The binder covered a compact surface of a DinB-like domain-containing protein from Bacteroidota: the end of a helix near the C-terminus, the loop that follows it, and a second loop from much earlier in the chain. Arginines and a glutamate lay there among prolines, valines and other nonpolar side chains.

Target sequence: MNRSELLQKWKGNKGYTLKLISAMPDEYWDFKPTPEVKSFRSQFAHLTTWMRTHSRFVTGVTMEKPSVKTREDILWHLTEFFDALLAYLKEADEGALDEIVPVFYGKRSKEFILQVMDNHLSHHRGQVVVYLRLCRVVPPGYRGW

Starting antibody Fv: VH: QVQLQESGPGLVKPSETLSLTCTVSGFSVSSYPNHWVRQAPGKGLEWLGVILPDGRARYNTPFTSRLTISVDTSKNQFSLKLSSVTAADTAVYYCAREEDYYLDHWGQGTLVTVSS VL: EIVLTQSPDFQSVTPKEKVTITCRASQSVRDYLHWYQQKPDQSPKLLIKHATTLESGIPSRFSGSGSGTDFTLTINSLEAEDAATYYCQQTLSLPDTFGQGTKLEIK

A model of the two together, with the target as the first chain:
């Protein structure tokens, strides 16, 4: 995937993810389909923390652990994550994503790590689309490109 | 065969509570979102609210303080209570089932007149 | 709240003519726009779901088009039994809302 395609992909990830967070009414912010799964808030609290912690393996910049108590905290800290990643991808040298970095699942290229991050994002977004529909909220239009 | 039927008093005094029941058959009341819609004489359709399969309700903004929608799964019914009624609440009241965000089956409607 | 504005409010029509009714939304409702027919002293009946999909059992002379903010219901060859009031409804965002209605009468 070239730089232009990566930027388009991650801009789409930002827009779609933030729209999903904003779509849930405040009275359903802590909604759970069943007791065994994360609430809507917990899904995004987890995603915010995980993406920010994991991003340093691509950008080289450690992000502070976020407060994830409110919708506003989550929107702020995920926006900061997406913008930092997009800024990195925009300015990275050709071949920078071929660099091998040690992570807990092995030594991987930055490109592979980006794919892991994208898969993780898609995993949680797929779950919360169902949450929205169960609360009679129409989810934002799918955007996985 | 999917059917919905409204029942309740046709005459209610001002300041009292309007109470209606929708009896459904051909489906479980707890398997679909179910709605209340009303129509004042000679006027258009006005959405009142919905009860979701999990028993929670959402209400149109003007009615949030006066309207309660509830479900009785054992009787396969859902109900409407509208408190503090006035002549402006005179209307035909419909119950309807939702499928995929549209109302695919409607009851016959029941006229409720608010008059002293 | 999303406001739906129908046009015309009223139309006197001749059988076999093509009839077009419009519904304009105050903001995008995507394809969460549905059409209902209400004959005198009857409950509404679903005609078109999700802007373009004909409900089972509805005659093929009815069709729907549009997305976003501008929607059209078309009756390609009007029949006398089509004299009714027609409503659009949006369900993208609660509260669900209806257009004010379009009444069709036979000349």

All structures and binding outcomes here were computed, and none was checked by experiment. Binder residues are marked VH or VL and numbered sequentially along each chain, while unmarked residues belong to the target. Each variant was built on the current lead, initially the starting design.

The first replacement was VL L92Y, in CDR-L3, and its predicted effect on binding was favorable. Leucine had rested against target V138, and tyrosine did the same. A broad ring may cover a valine more fully, although the unchanged contact did not itself explain the gain. This variant became the current lead.

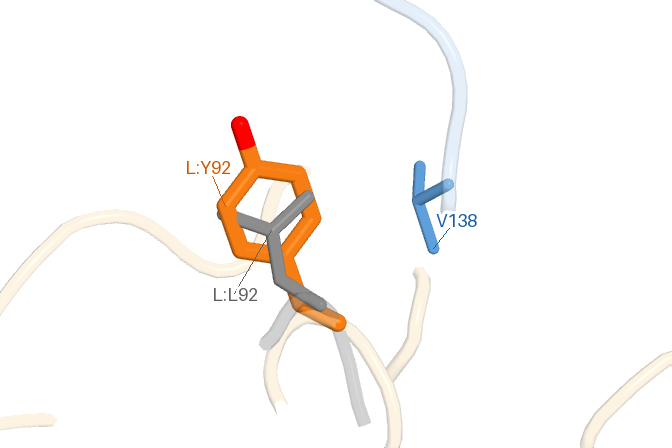
VL L92Y is shown beside target V138, with the old side chain in gray, the new one in orange and the target in blue. Only one of the repeated predictions is pictured each time, with dashes for its possible hydrogen bonds; the discussion ignores those that don't recur across predictions.

VL T91E, applied to the neighboring position, yielded a far looser binder in the prediction. Threonine had only grazed target R136 and V138, and with glutamate the complex could not be modelled reliably. An acid near an arginine looks attractive, but R136 already formed salt bridges with VH E98 and VL D96. Another carboxylate may have crowded them or been buried without a partner. The lead kept its threonine.

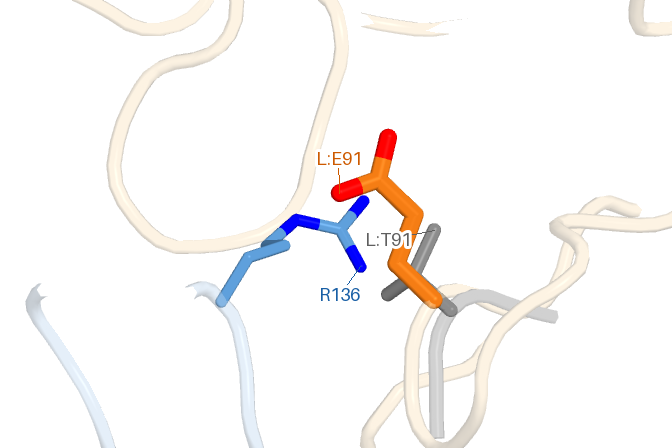
VL T91E is overlaid on the earlier design's pose, near target R136.

With VH E98Q and VH Y101R, both in CDR-H3, predicted engagement with the target fell sharply, and the pair was set aside. VH E98 had lain against R136 and paired with its charge, while VH Y101 had touched R136 and V138 and hydrogen-bonded to the V137 backbone. No dependable pose emerged for the variant. Removing an acid and adding a base beside a target arginine was plausibly unfavorable, but the two effects could not be separated.

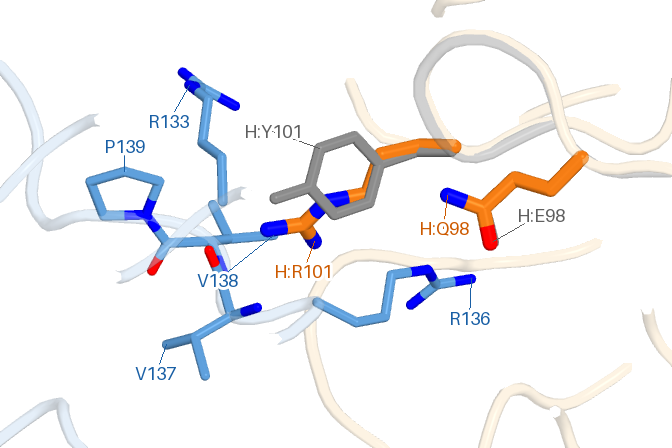
VH E98Q and VH Y101R are placed on the earlier pose, with target R133 and R136 through P139.

Relative to the current lead, VH Y101I with VL Y32K was predicted to bind far worse. In the lead, both tyrosines leaned on target V138, and VL Y32, in CDR-L1, also hydrogen-bonded to R133. The new side chains could not be placed with confidence. Stripping both rings from the valine while bringing a lysine near R133 may have been too costly, and neither replacement was kept.

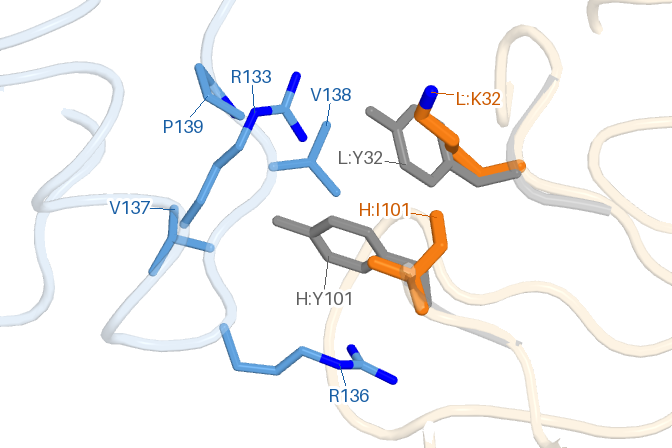
VH Y101I and VL Y32K are superimposed on the earlier pose, alongside target R133, R136 and V138.

The computed effect of VH P33F in CDR-H1, together with VL P95K in CDR-L3, was favorable. Neither proline had made a lasting contact. VH F33 now lay against target L134 and R136, whereas VL K95 still had no steady partner on the target. Elsewhere, VH V50 reached R136 and VH R56 hydrogen-bonded to the E27 backbone, while VH R58 lost its salt bridge to E27 and VL L94 left R136. A phenyl ring suits a leucine and the hydrocarbon stem of an arginine, but replacing either proline could also have reshaped a loop. Both replacements passed into the current lead.

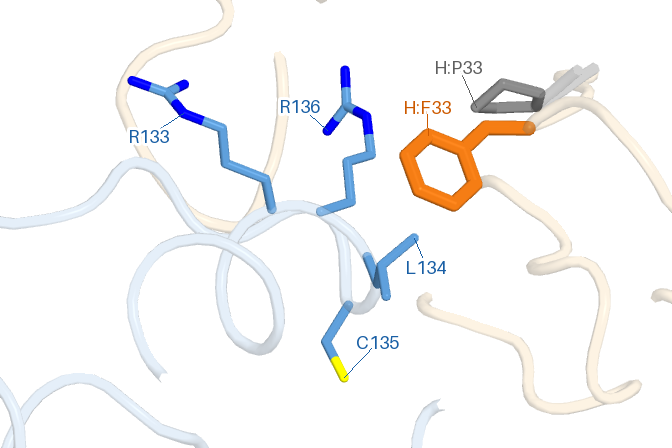
VH P33F is shown with target R133, L134, C135 and R136.

VH R56F and VH Y101N, applied to this lead, gave a much looser predicted binder and were dropped. VH R56, in CDR-H2, had bonded to the E27 backbone and lain against Y28. VH Y101 had by now spread along R136 to V138, with hydrogen bonds to R133 and the V137 backbone. Phenylalanine cannot donate the arginine's hydrogen bond, and asparagine offers little nonpolar surface, but without a trustworthy pose these remained possible causes only.

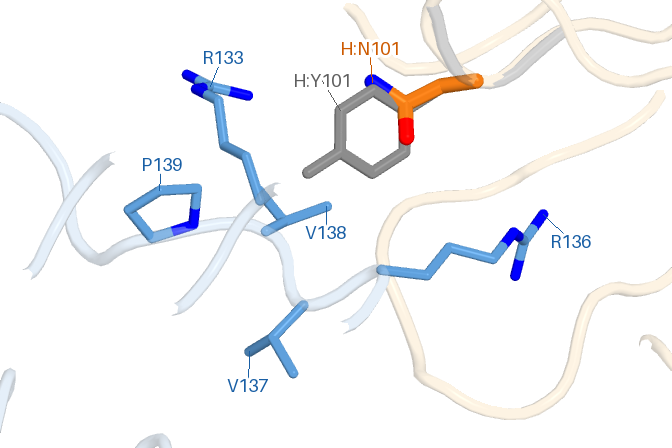
VH Y101N is laid over the earlier pose, next to target R133 and R136 through P139.

The VH Y101F variant's modelled engagement with the target likely remained steady. The ring still covered R136, V137 and V138, although the tyrosine's hydrogen bonds were gone. Target R133 also lost its bond to VL Y32 and gained a salt bridge with VH D100. Either the hydroxyl contributed little or the new pairing made up for it. The lead retained tyrosine.

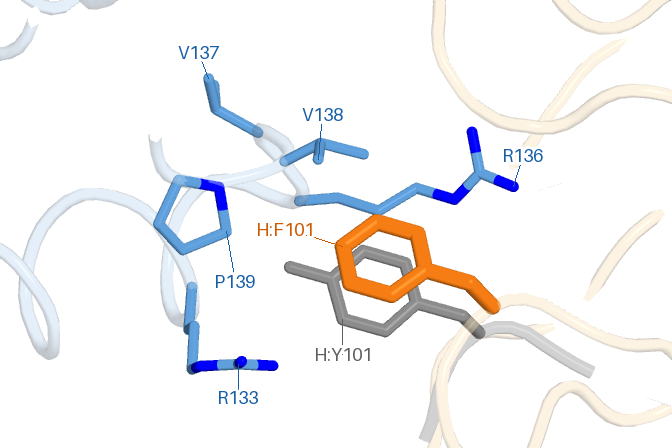
VH Y101F is shown against target R133, R136, V137, V138 and P139.

Compared with the current lead, VH L52F plus VL T91Y was expected to bind worse. In CDR-H2, VH L52 had touched Y28 and C135, whereas phenylalanine touched C135 and R136. VL Y91 pressed on R136 and hydrogen-bonded to it, where threonine had hardly reached. Around them, VH F33 lost L134, VH R56 shifted from the E27 backbone to target F31 and the L134 backbone, and VH R58 traded the C135 backbone for a salt bridge with E27. The added bulk around R136 may have displaced better contacts than it supplied. The lead was unchanged.

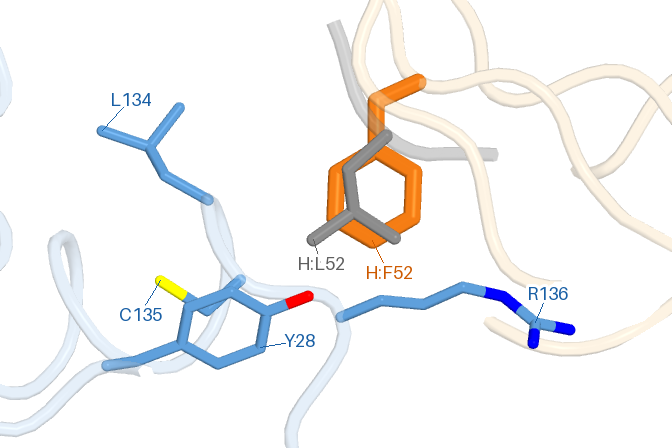
VH L52F is shown among target Y28, L134, C135 and R136.

The predicted effect of VH Y101K on binding was neutral, and it was not adopted. Lysine gave up the tyrosine's packing and hydrogen bonds and brought a positive charge near R136, while VL Y32 lost its bond to R133. These contacts did not explain the tolerance. The result did warn against blaming the earlier paired losses simply on removal of this ring.

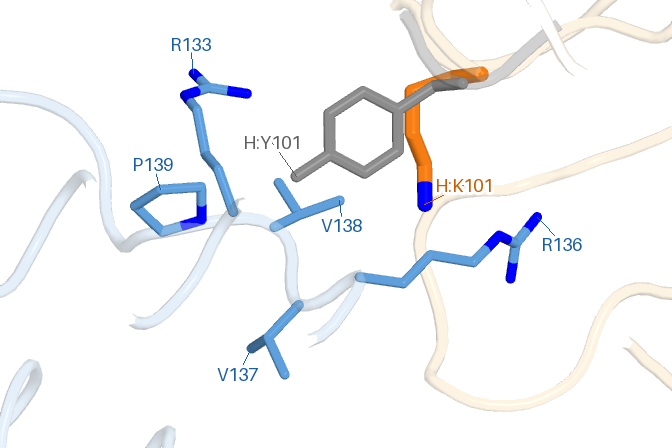
VH Y101K appears with target R133 and the stretch from R136 to P139.

VL T91K, made alone, yielded a looser binder in the model and was discarded. In place of threonine's glancing contact with R136 and V138, lysine set a like charge beside R136. VH Y101 came away from that arginine, and VL Y32 no longer bonded to R133. Repulsion may have contributed, but since glutamate had also fared poorly, limited room for a long, charged side chain was the more consistent inference.

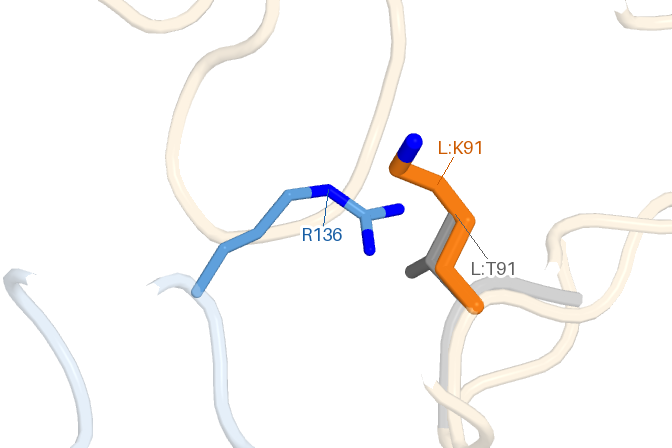
VL T91K is shown next to target R136.

When VL T91E was tried again, now alongside VH F33 and VL K95, predicted engagement faded severely. Once more, a threonine that only brushed R136 and V138 gave way to a glutamate with no credible bound arrangement. The intolerance therefore held in both backgrounds, and threonine stayed.

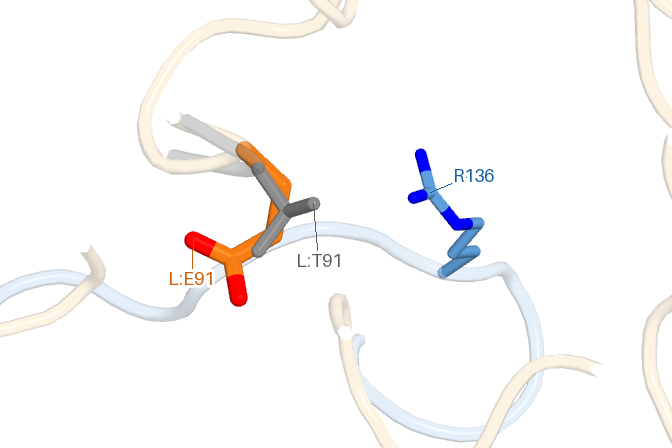
VL T91E is mapped onto the earlier design's pose beside target R136.

Relative to the current lead, VH F33R with VH Y101V bound far worse in the prediction. The pair removed one ring from L134 and R136 and another from the R136 to V138 stretch, leaving no reliable model of the complex. An arginine at VH 33 could have repelled R136, and a branched valine could have strained CDR-H3, but neither was tested alone. Both rings remained in the lead.

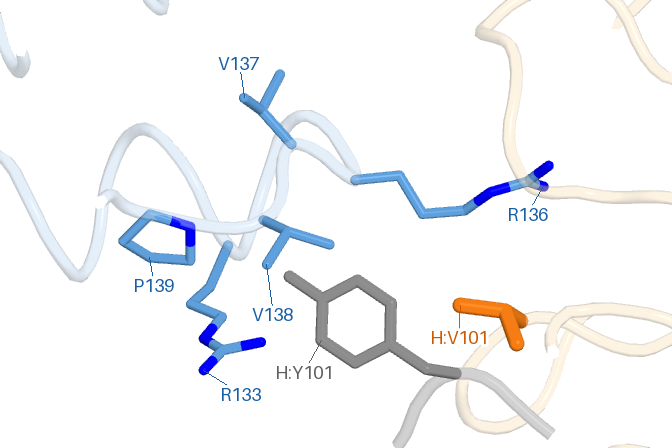
VH Y101V is set on the earlier pose, with target R133 and R136 through P139.

The modelled effect of VH P53L in CDR-H2, combined with VL L33V in CDR-L1, was favorable. VH P53 had made no steady contact and leucine only skimmed L134, while VL 33 had no lasting target contact before or after. The clearer changes were nearby: VH D54 now rested on Y28 and hydrogen-bonded to it, and VH L52 moved from C135 to R136. VH Y101 lost its packing on R136, and VL Y32 its bond to R133. Replacing the proline may have let CDR-H2 settle differently, though a contribution from VL V33 could not be excluded. The pair entered the current lead.

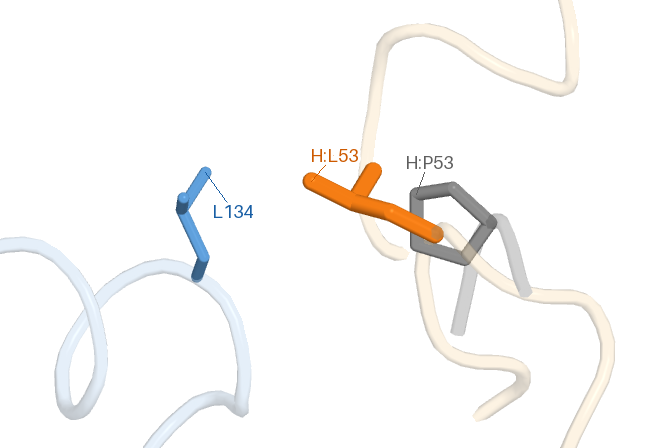
VH P53L is shown near target L134.

VL E55Q in CDR-L2 and the reversion VL Y92L together yielded a binder predicted to be equivalent to the current lead. Neither residue at VL 55 held on to the target, and leucine met V138 as tyrosine had. The earlier advantage of tyrosine may have depended on its surroundings, or VL Q55 may have offset its loss. Neither replacement was carried forward.

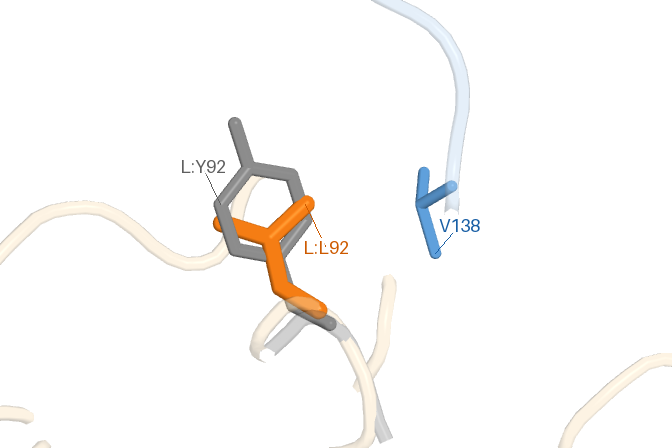
VL Y92L is shown beside target V138.

The best design overall therefore carried VH P33F and VH P53L, with VL L33V, VL L92Y and VL P95K. It was predicted to bind far better than the start, through a confidently modelled interface.

Final design: VH: QVQLQESGPGLVKPSETLSLTCTVSGFSVSSYFNHWVRQAPGKGLEWLGVILLDGRARYNTPFTSRLTISVDTSKNQFSLKLSSVTAADTAVYYCAREEDYYLDHWGQGTLVTVSS VL: EIVLTQSPDFQSVTPKEKVTITCRASQSVRDYVHWYQQKPDQSPKLLIKHATTLESGIPSRFSGSGSGTDFTLTINSLEAEDAATYYCQQTYSLKDTFGQGTKLEIK

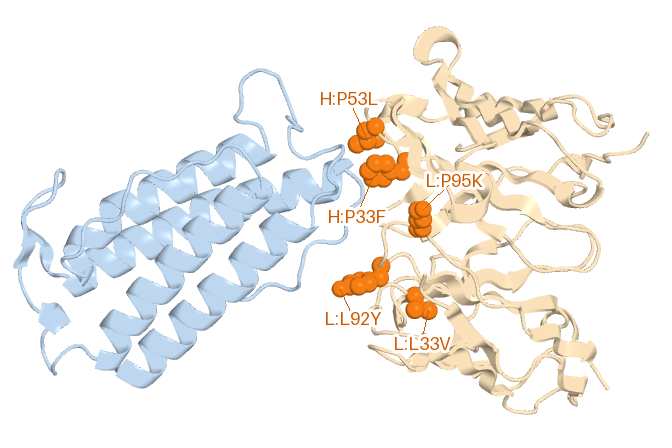
The whole final complex is shown with the target in pale blue, the binder in pale orange and the side chains that differ from the start as orange spheres.

Taken together, the predictions favored a binder that enclosed target R136, with acids at VH 98 and VL 96 to meet its charge and nonpolar side chains at VH 33, 50 and 52 to pack around it. They favored covering V138 with tyrosines at VL 32, VL 92 and VH 101, although VH 101 also accepted phenylalanine or lysine, and VL 92 accepted leucine alongside VL Q55. At the edges, VH D54 and VH R56 hydrogen-bonded to Y28, VL L94 lay against P25 and V137, and arginines at VH 56, VH 58 and VL 30 bonded to the target backbone.

The predictions disfavored replacing the small threonine at VL 91 with either charge, or adding rings at VL 91 and VH 52 together. They also strongly disfavored the paired replacements that removed VH Y101 along with another contact residue, whether VH E98, VH R56, VH F33 or VL Y32.